Scientist: The target is the IrrE N-terminal-like domain-containing protein from Enterococcus.

Target sequence: MEIVDLIRSLKKKFGTTDPFVLCEYLNIEVKYVDFLDNPRGRYDTILGDKIIFLSNKIKDSNDRFFICGHELGHGILHSDIASYYSLNSHSKSKTEREANQFSSLLIKELYFEDHDQYPSTVNELSSLYGLPEEYFYFLKTEKAEQCSNTDQLNAPLF

Starting minibinder: SDEREEEYERILREEAAKQFPRVLKEFDEQLEDFIEELEEEFEEDGGGEDEEEEEEYEEFLAEILEEHARQLGGMLAFAWERLRERL

Here is the predicted structure of the unmutated complex.
Amino acid sequence: MEIVDLIRSLKKKFGTTDPFVLCEYLNIEVKYVDFLDNPRGRYDTILGDKIIFLSNKIKDSNDRFFICGHELGHGILHSDIASYYSLNSHSKSKTEREANQFSSLLIKELYFEDHDQYPSTVNELSSLYGLPEEYFYFLKTEKAEQCSNTDQLNAPLF
Amino acid sequence: SDEREEEYERILREEAAKQFPRVLKEFDEQLEDFIEELEEEFEEDGGGEDEEEEEEYEEFLAEILEEHARQLGGMLAFAWERLRERL
Repeated sequence: MEIVDLIRSLKKKFGTTDPFVLCEYLNIEVKYVDFLDNPRGRYDTILGDKIIFLSNKIKDSNDRFFICGHELGHGILHSDIASYYSLNSHSKSKTEREANQFSSLLIKELYFEDHDQYPSTVNELSSLYGLPEEYFYFLKTEKAEQCSNTDQLNAPLF
Repeated sequence: SDEREEEYERILREEAAKQFPRVLKEFDEQLEDFIEELEEEFEEDGGGEDEEEEEEYEEFLAEILEEHARQLGGMLAFAWERLRERL
């Protein structure tokens, strides 16, 4: 399943791409902790429970959205339902790329959900949701696909 | 109430002794995978040819190990609290 199709599926099933709300629906606990500084988030299964740990340092930062989405990507793509991860021969660099792509696309749709339009600039995604600029190219991939399908008026990249 | 507290603490310690090695093993495996990736990247960049670069790599590795140790303590504390909630 392509990550674009996964995002579409999540939005259809749960009505949102807010990573914190998706965690609630997916029975993934989100917990802010003091023992994380770098990395600022991690996904774990502990005693059978699915947990996303986030640094307390980002609790009041908009960065929490992208970082939570990144860890949620690991939870969906690289855990119990992530047989795709176990079948992949380039596991570590690919898993990070997939988690970043997942969160970037999730955040793009979250912006639309909150504003009824897609962002005009990359800076809007960075400032409001913590999307790092180095991952903007994941959104261009979406735009290229939607450009080949010109009847879709609701998805120009920034 | 002292006898109940002592029995509760004994059961908790026994369950932790059973579960913590599994938590530790999974957490340590993640570190081992990360270190392997770092070593591959260091070798691909011509690592080990320059004494300064090797020292910088070793300092970075030490930072990673210290961070791992800090996270490990937090992970076990979380597991301890979760076991208390279940018992």

Every structure and binding outcome here is predicted rather than measured.

The first trial puts valine in place of the binder's Ala79, on helix 2, which grazes the target's Ile46 and Leu47. What happens?

Colleague: The modelled interface improves, and this becomes the template. Val79 rests against Ile46, probably adding hydrophobic contact. The pose also shifts, giving binder Arg22 and Glu26 salt bridges to target Asp44 and Arg42, respectively.

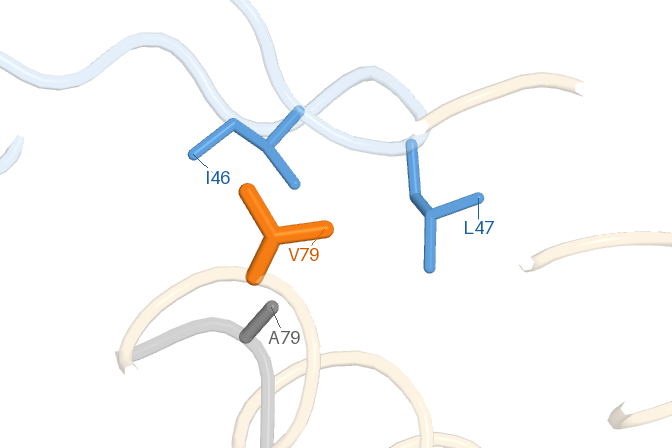
Valine in place of Ala79 by target Ile46 and Leu47, with the old side chain gray, the new orange and target residues blue. Here and below, any dashes link polar atoms that lie close in one sampled model; the description keeps to bonds found in a majority of the models.

Scientist: On helix 1, Gln19 brushes target Leu47 and Gln30 hydrogen-bonds to target Arg42. What about aspartate and methionine, respectively?

Colleague: The pair ranks better and joins the template. Asp19 hydrogen-bonds to Leu47's backbone, while Met30 lies against the target's Tyr85. Either could account for the gain.

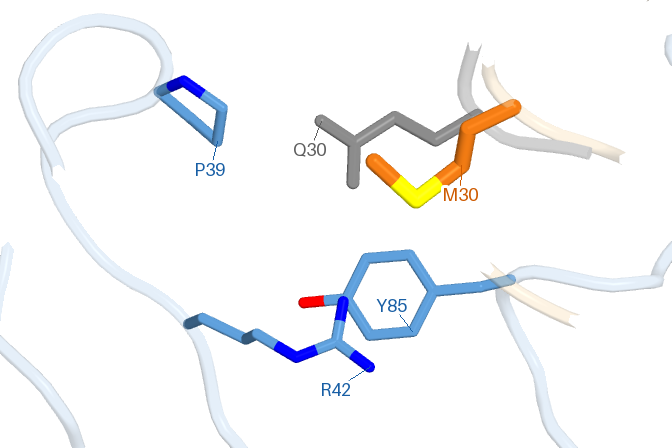
Methionine in place of Gln30, with target Pro39, Arg42 and Tyr85.

Scientist: Next come glycine in place of Glu26, which salt-bridges target Arg42 and contacts Ser83 and Tyr85, and tyrosine in place of Phe78, nestled against target Lys31, Ile46, Ile51 and Phe53.

Colleague: That is a poorer predicted binder, so the template stays. Gly26 loses the salt bridge and Tyr78 loses Ile46. Both losses could matter, as could glycine's flexibility in a helix.

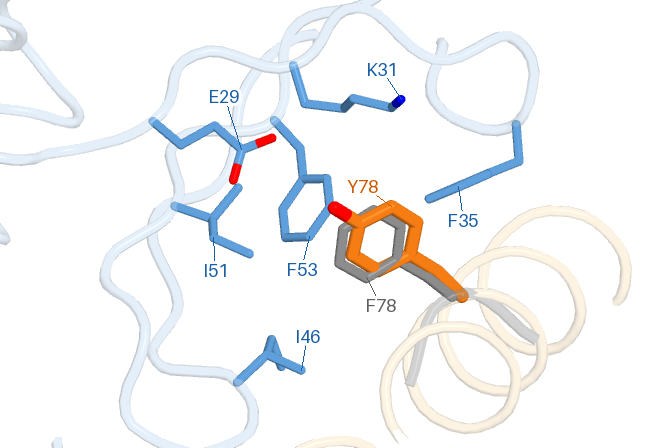
Tyrosine in place of Phe78, with target Lys31, Ile46, Ile51 and Phe53.

Scientist: How about proline in place of Gln71, which touches target Leu36 and hydrogen-bonds to Asn38's backbone?

Colleague: It scores below the template. Pro71 retains Leu36 but not the hydrogen bond. Lacking a backbone amide hydrogen, it probably also strains helix 2.

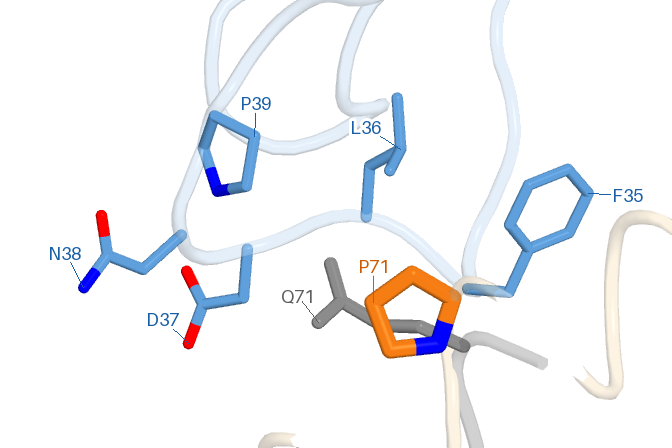
Proline in place of Gln71, beside the target loop from Phe35 to Pro39.

Scientist: The binder's Phe27 leans on target Arg42. And tyrosine there?

Colleague: The ranking hardly moves, so Phe27 stays. Tyr27 makes the same contact, suggesting that either aromatic ring serves.

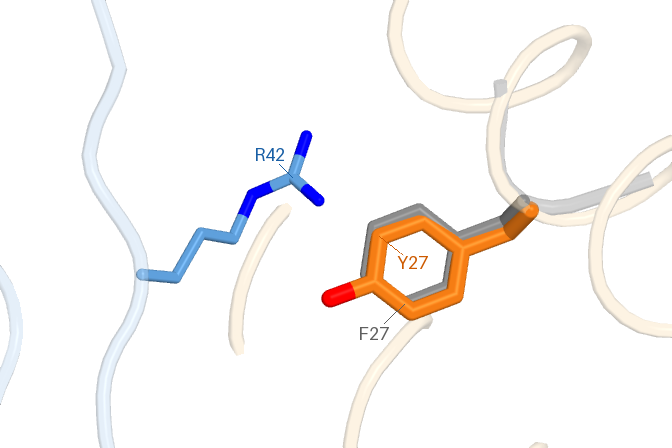
Tyrosine in place of Phe27, with target Arg42.

Scientist: Take phenylalanine in place of Asp19 and aspartate in place of Glu26, the partners of target Leu47's backbone and Arg42.

Colleague: The modelled interface deteriorates sharply. Phe19 touches target Ile46 and Leu47, but its ring cannot supply the hydrogen bond. Asp26 has no lasting target contact, perhaps because it is one carbon shorter.

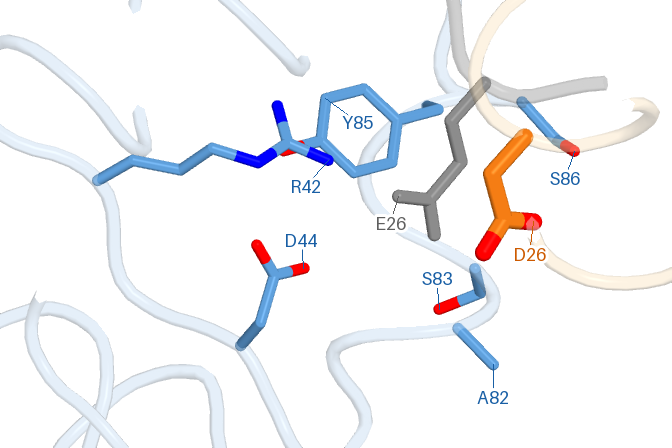
Aspartate in place of Glu26, with target Arg42, Asp44, Ser83 and Tyr85.

Scientist: What about leucine in place of Glu37, on helix 1, which has no consistent contact with the target?

Colleague: It scores level with the template and is not kept. Leu37 also stays clear of the target, which likely explains the indifference.

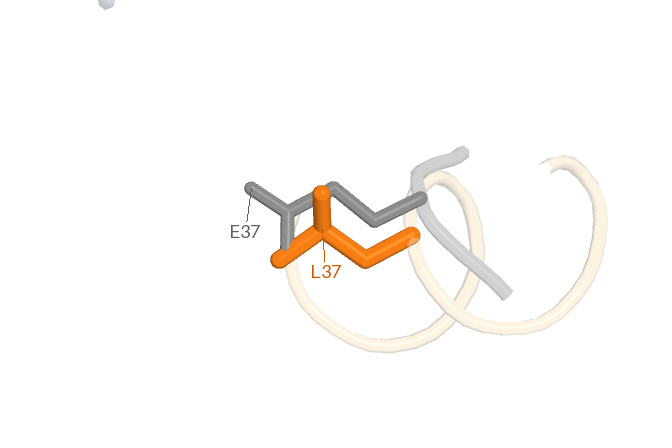
Leucine in place of Glu37, with no target residue near enough to draw.

Scientist: Binder Glu29 hydrogen-bonds to target Ser86, and Asp33 salt-bridges target Lys92. Suppose they become glutamine and asparagine?

Colleague: Predicted binding is about the same, and the template stands. The amides only skim the target's Tyr85 and Leu87, so the original polar links appear dispensable.

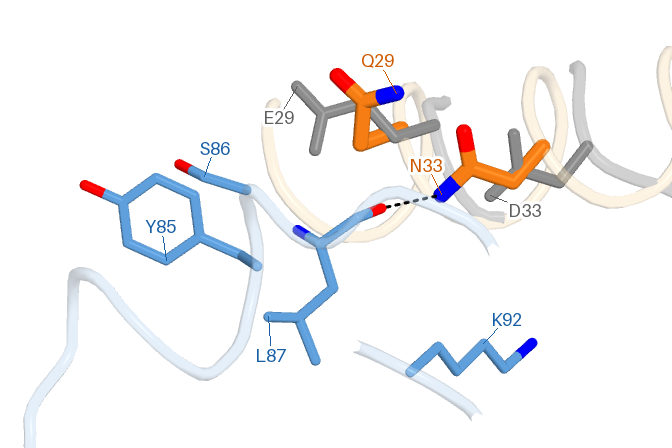
Glutamine in place of Glu29 and asparagine in place of Asp33, with target Tyr85, Ser86, Leu87 and Lys92.

Scientist: Now isoleucine in place of Phe34, which has no regular target contact, and alanine in place of Gln71, beside target Leu36 and Asn38.

Colleague: These are predicted to stabilize the complex, and both enter the template. Ile34 stays off the target, and Ala71 grazes its Phe35 and Leu36. Binder Arg70 gains a salt bridge to target Asp37, and binder Met75 reaches target Asp44 and Ile46. A smaller residue 71 may let the helix settle, though Ile34 could contribute.

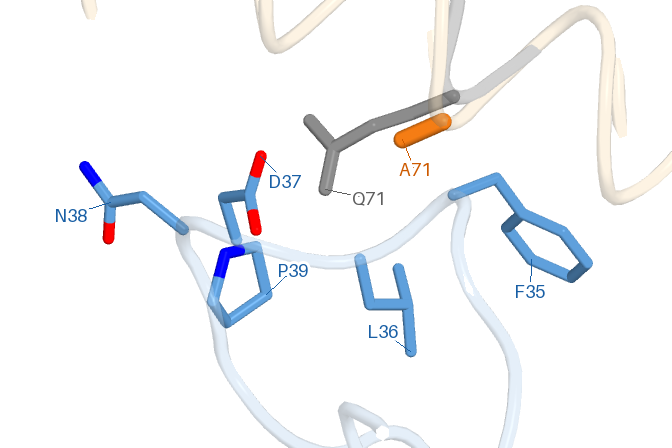
Alanine in place of Gln71, beside the target loop from Phe35 to Pro39.

Scientist: What of leucine in place of Glu26, the partner of target Arg42, with isoleucine in place of Val79, against target Ile46?

Colleague: The pair ranks far worse. Ile79 keeps its contact, while Leu26 touches Arg42 without pairing with its charge. That loss is the likelier cause, even though binder Glu29 picks up the salt bridge, but the extra bulk at 79 may also count.

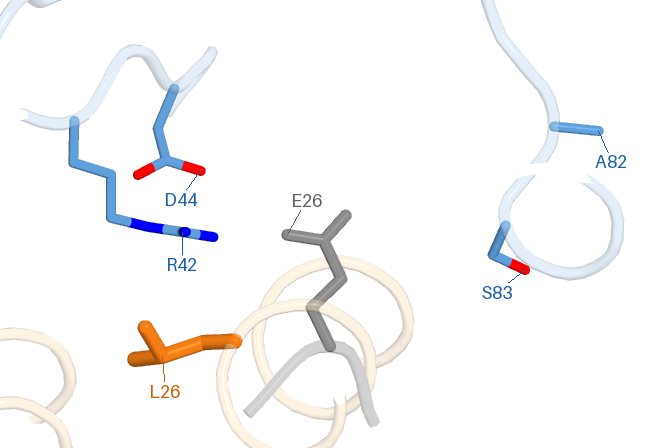
Leucine in place of Glu26, with target Arg42, Asp44, Ala82 and Ser83.

Scientist: Then isoleucine in place of Phe27, on target Arg42, and alanine in place of Asp33, paired with target Lys92?

Colleague: This falls far below the template, with no reliable placement on the target. Since asparagine was tolerated at 33, losing the aromatic ring is the stronger suspect.

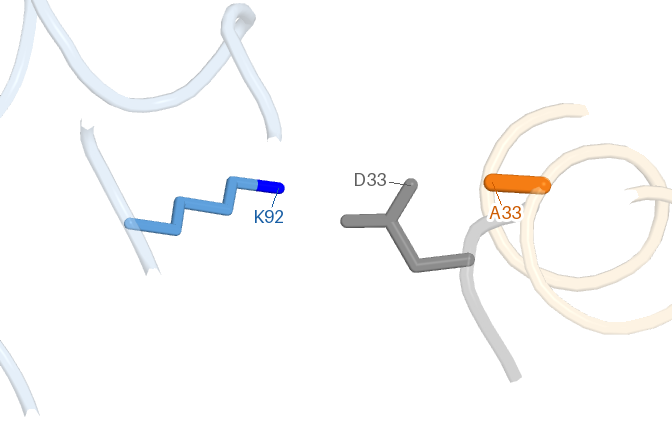
Alanine in place of Asp33, with target Lys92.

Scientist: Binder Glu15 lies against target Leu47, and Asp19 bonds to its backbone. How do isoleucine at 15 and phenylalanine at 19 fare?

Colleague: They make a much poorer predicted binder. Ile15 retains Leu47, but Phe19 only brushes target Ile46. Both variants with Phe19 lose the hydrogen bond and rank badly, which suggests that bond matters.

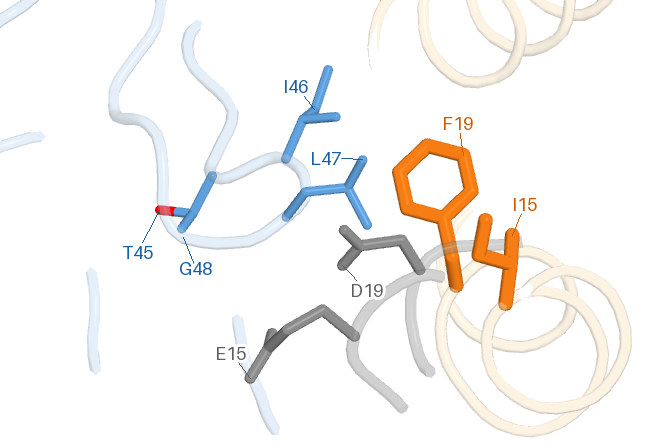
Phenylalanine in place of Asp19 and isoleucine in place of Glu15, with target Thr45 to Gly48.

Scientist: Consider glutamine in place of binder Glu29, touching target Ser86, and lysine in place of Arg70, which contacts target Phe35 and salt-bridges Asp37.

Colleague: The ranking is essentially unchanged, and neither is adopted. Gln29 moves onto target Tyr85. Lys70 preserves both contacts and adds a hydrogen bond to target Asp34's backbone, so either positive side chain seems adequate.

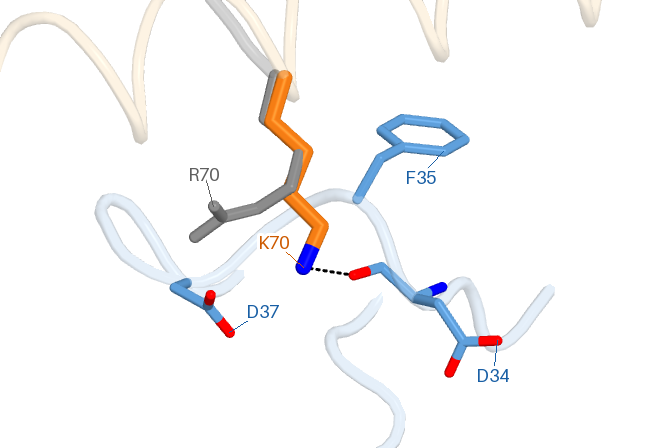
Lysine in place of Arg70, with target Asp34, Phe35 and Asp37.

Scientist: And glutamine in place of Lys25, which skims target Ser86, with arginine in place of Asp33, opposite target Lys92?

Colleague: They score about even with the template, which stays. Gln25 makes no lasting contact, and Arg33 hydrogen-bonds to target Leu87's backbone. Tolerance of a reversed charge again suggests the Lys92 bridge contributes little.

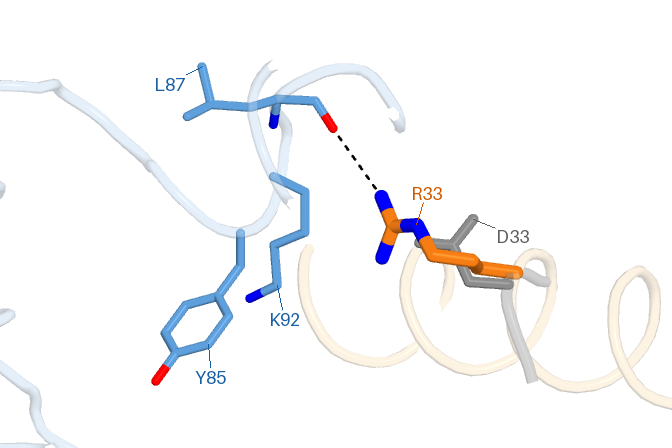
Arginine in place of Asp33, with target Tyr85, Leu87 and Lys92.

Scientist: Gly74, on helix 2, just reaches target Phe35. What does phenylalanine do there?

Colleague: It is predicted to destabilize the complex greatly. Phe74 contacts target Val33 and Phe35, but binder Phe27 and Met75 lose target Arg42, and Arg70 loses its salt bridge. The ring probably wedges the surfaces apart.

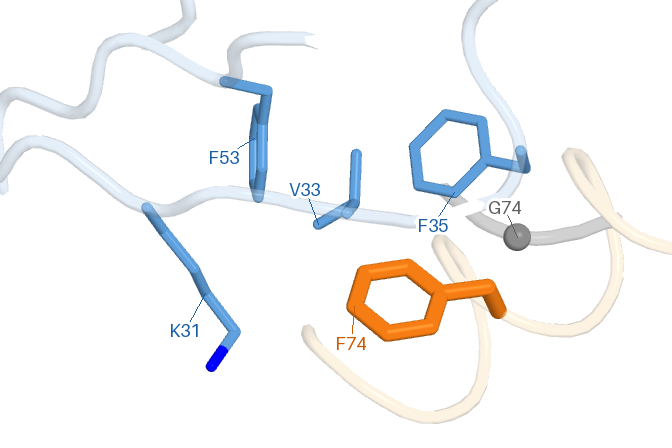
Phenylalanine in place of Gly74, with target Lys31, Val33, Phe35 and Phe53.

Scientist: Next is proline in place of Met75, which contacts target Phe35, Arg42, Asp44, Ile46 and Phe53, plus methionine in place of Leu83, at the fringe of target Leu47.

Colleague: The design ranks far worse and has no dependable pose. Proline is the probable cause, since it removes a central side chain and disrupts helices, though it is not tested alone.

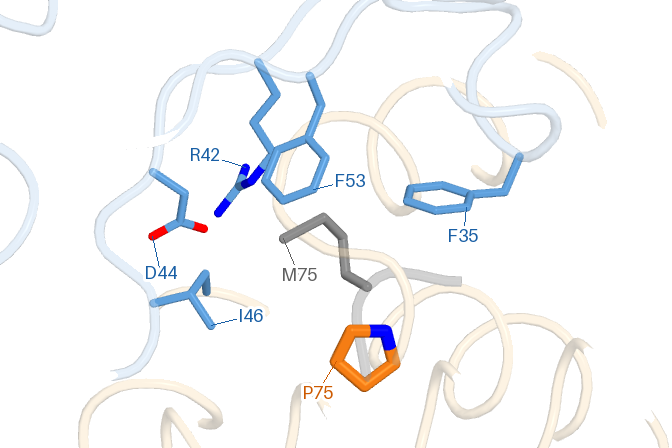
Proline in place of Met75, overlaid on the template's pose, with target Phe35, Arg42, Asp44, Ile46 and Phe53.

Scientist: How about valine in place of Asp19, bonded to target Leu47's backbone, and leucine in place of Ala71, grazing target Phe35 and Leu36?

Colleague: The modelled interface deteriorates markedly. Both new side chains lie against those same residues, but the hydrogen bond goes, as do binder Arg22's links to target Asp44 and Thr45. Those losses, or crowding at 71, could explain it.

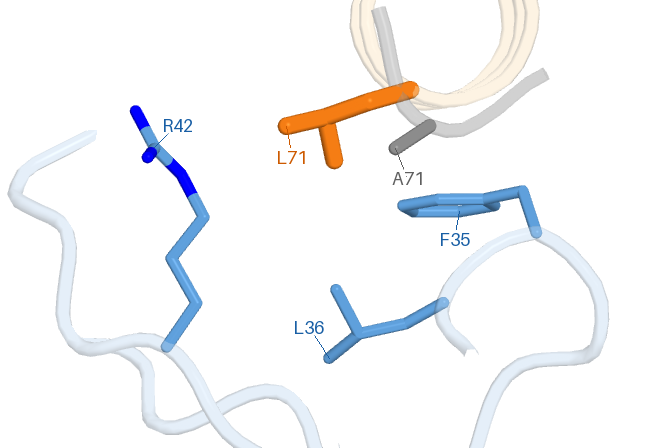
Leucine in place of Ala71, with target Phe35, Leu36 and Arg42.

Scientist: And proline in place of Lys25, lightly touching target Ser86?

Colleague: It scores far below the template, with no trustworthy docking. Glutamine was tolerated here, so distortion of helix 1 is likelier than a missing lysine contact.

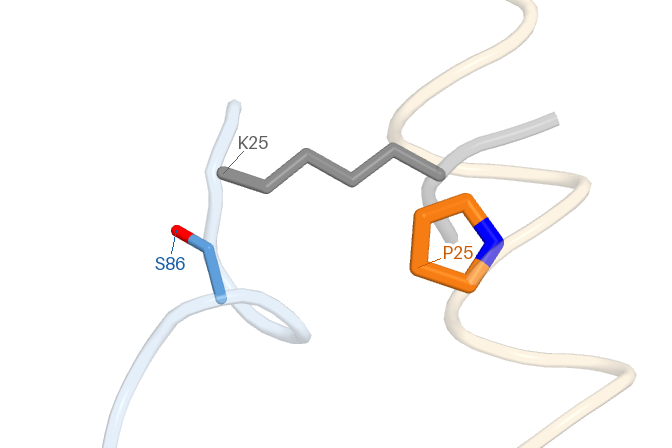
Proline in place of Lys25, with target Ser86.

Scientist: Which design is best overall?

Colleague: The template from the ninth trial, with the substitutions Asp19, Met30, Ile34, Ala71 and Val79. It ranks far better than the start, and its interface is confidently predicted.

Final sequence: SDEREEEYERILREEAAKDFPRVLKEFDEMLEDIIEELEEEFEEDGGGEDEEEEEEYEEFLAEILEEHARALGGMLAFVWERLRERL

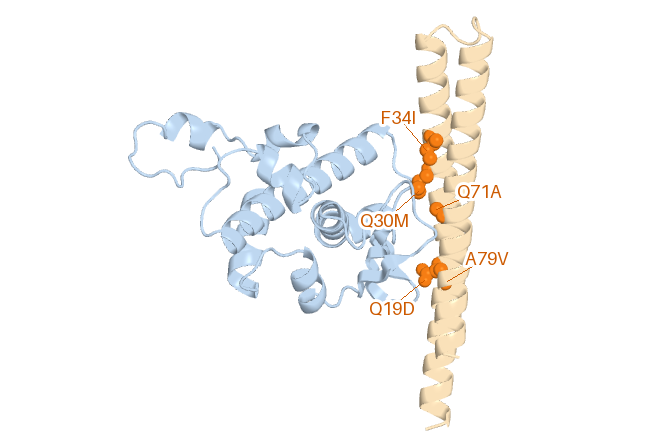
The final complex, with the target pale blue, the binder pale orange and side chains differing from the start as orange spheres.

Scientist: So what does this target want?

Colleague: The predictions favor a hydrophobic center on binder helix 2, with Met75, Phe78 and Val79 covering the target's Phe35, Ile46, Ile51 and Phe53. Beside it, they favor small residues at 71 and 74 and a positive one at 70 for target Asp37. Binder Arg82 and Arg86 pair with target Asp49, though neither is varied.

On helix 1, they favor Asp19 for target Leu47's backbone, and Glu26 and an aromatic residue at 27 for target Arg42, while Arg22 pairs with target Asp44. The evidence for 19 and 26 comes only from paired substitutions. Binder positions 25, 29, 33 and 37 are more forgiving.

The things to avoid, by these predictions, are proline within the helices, bulk at 74, and trading the polar contacts at 19 and 26 for hydrophobic ones.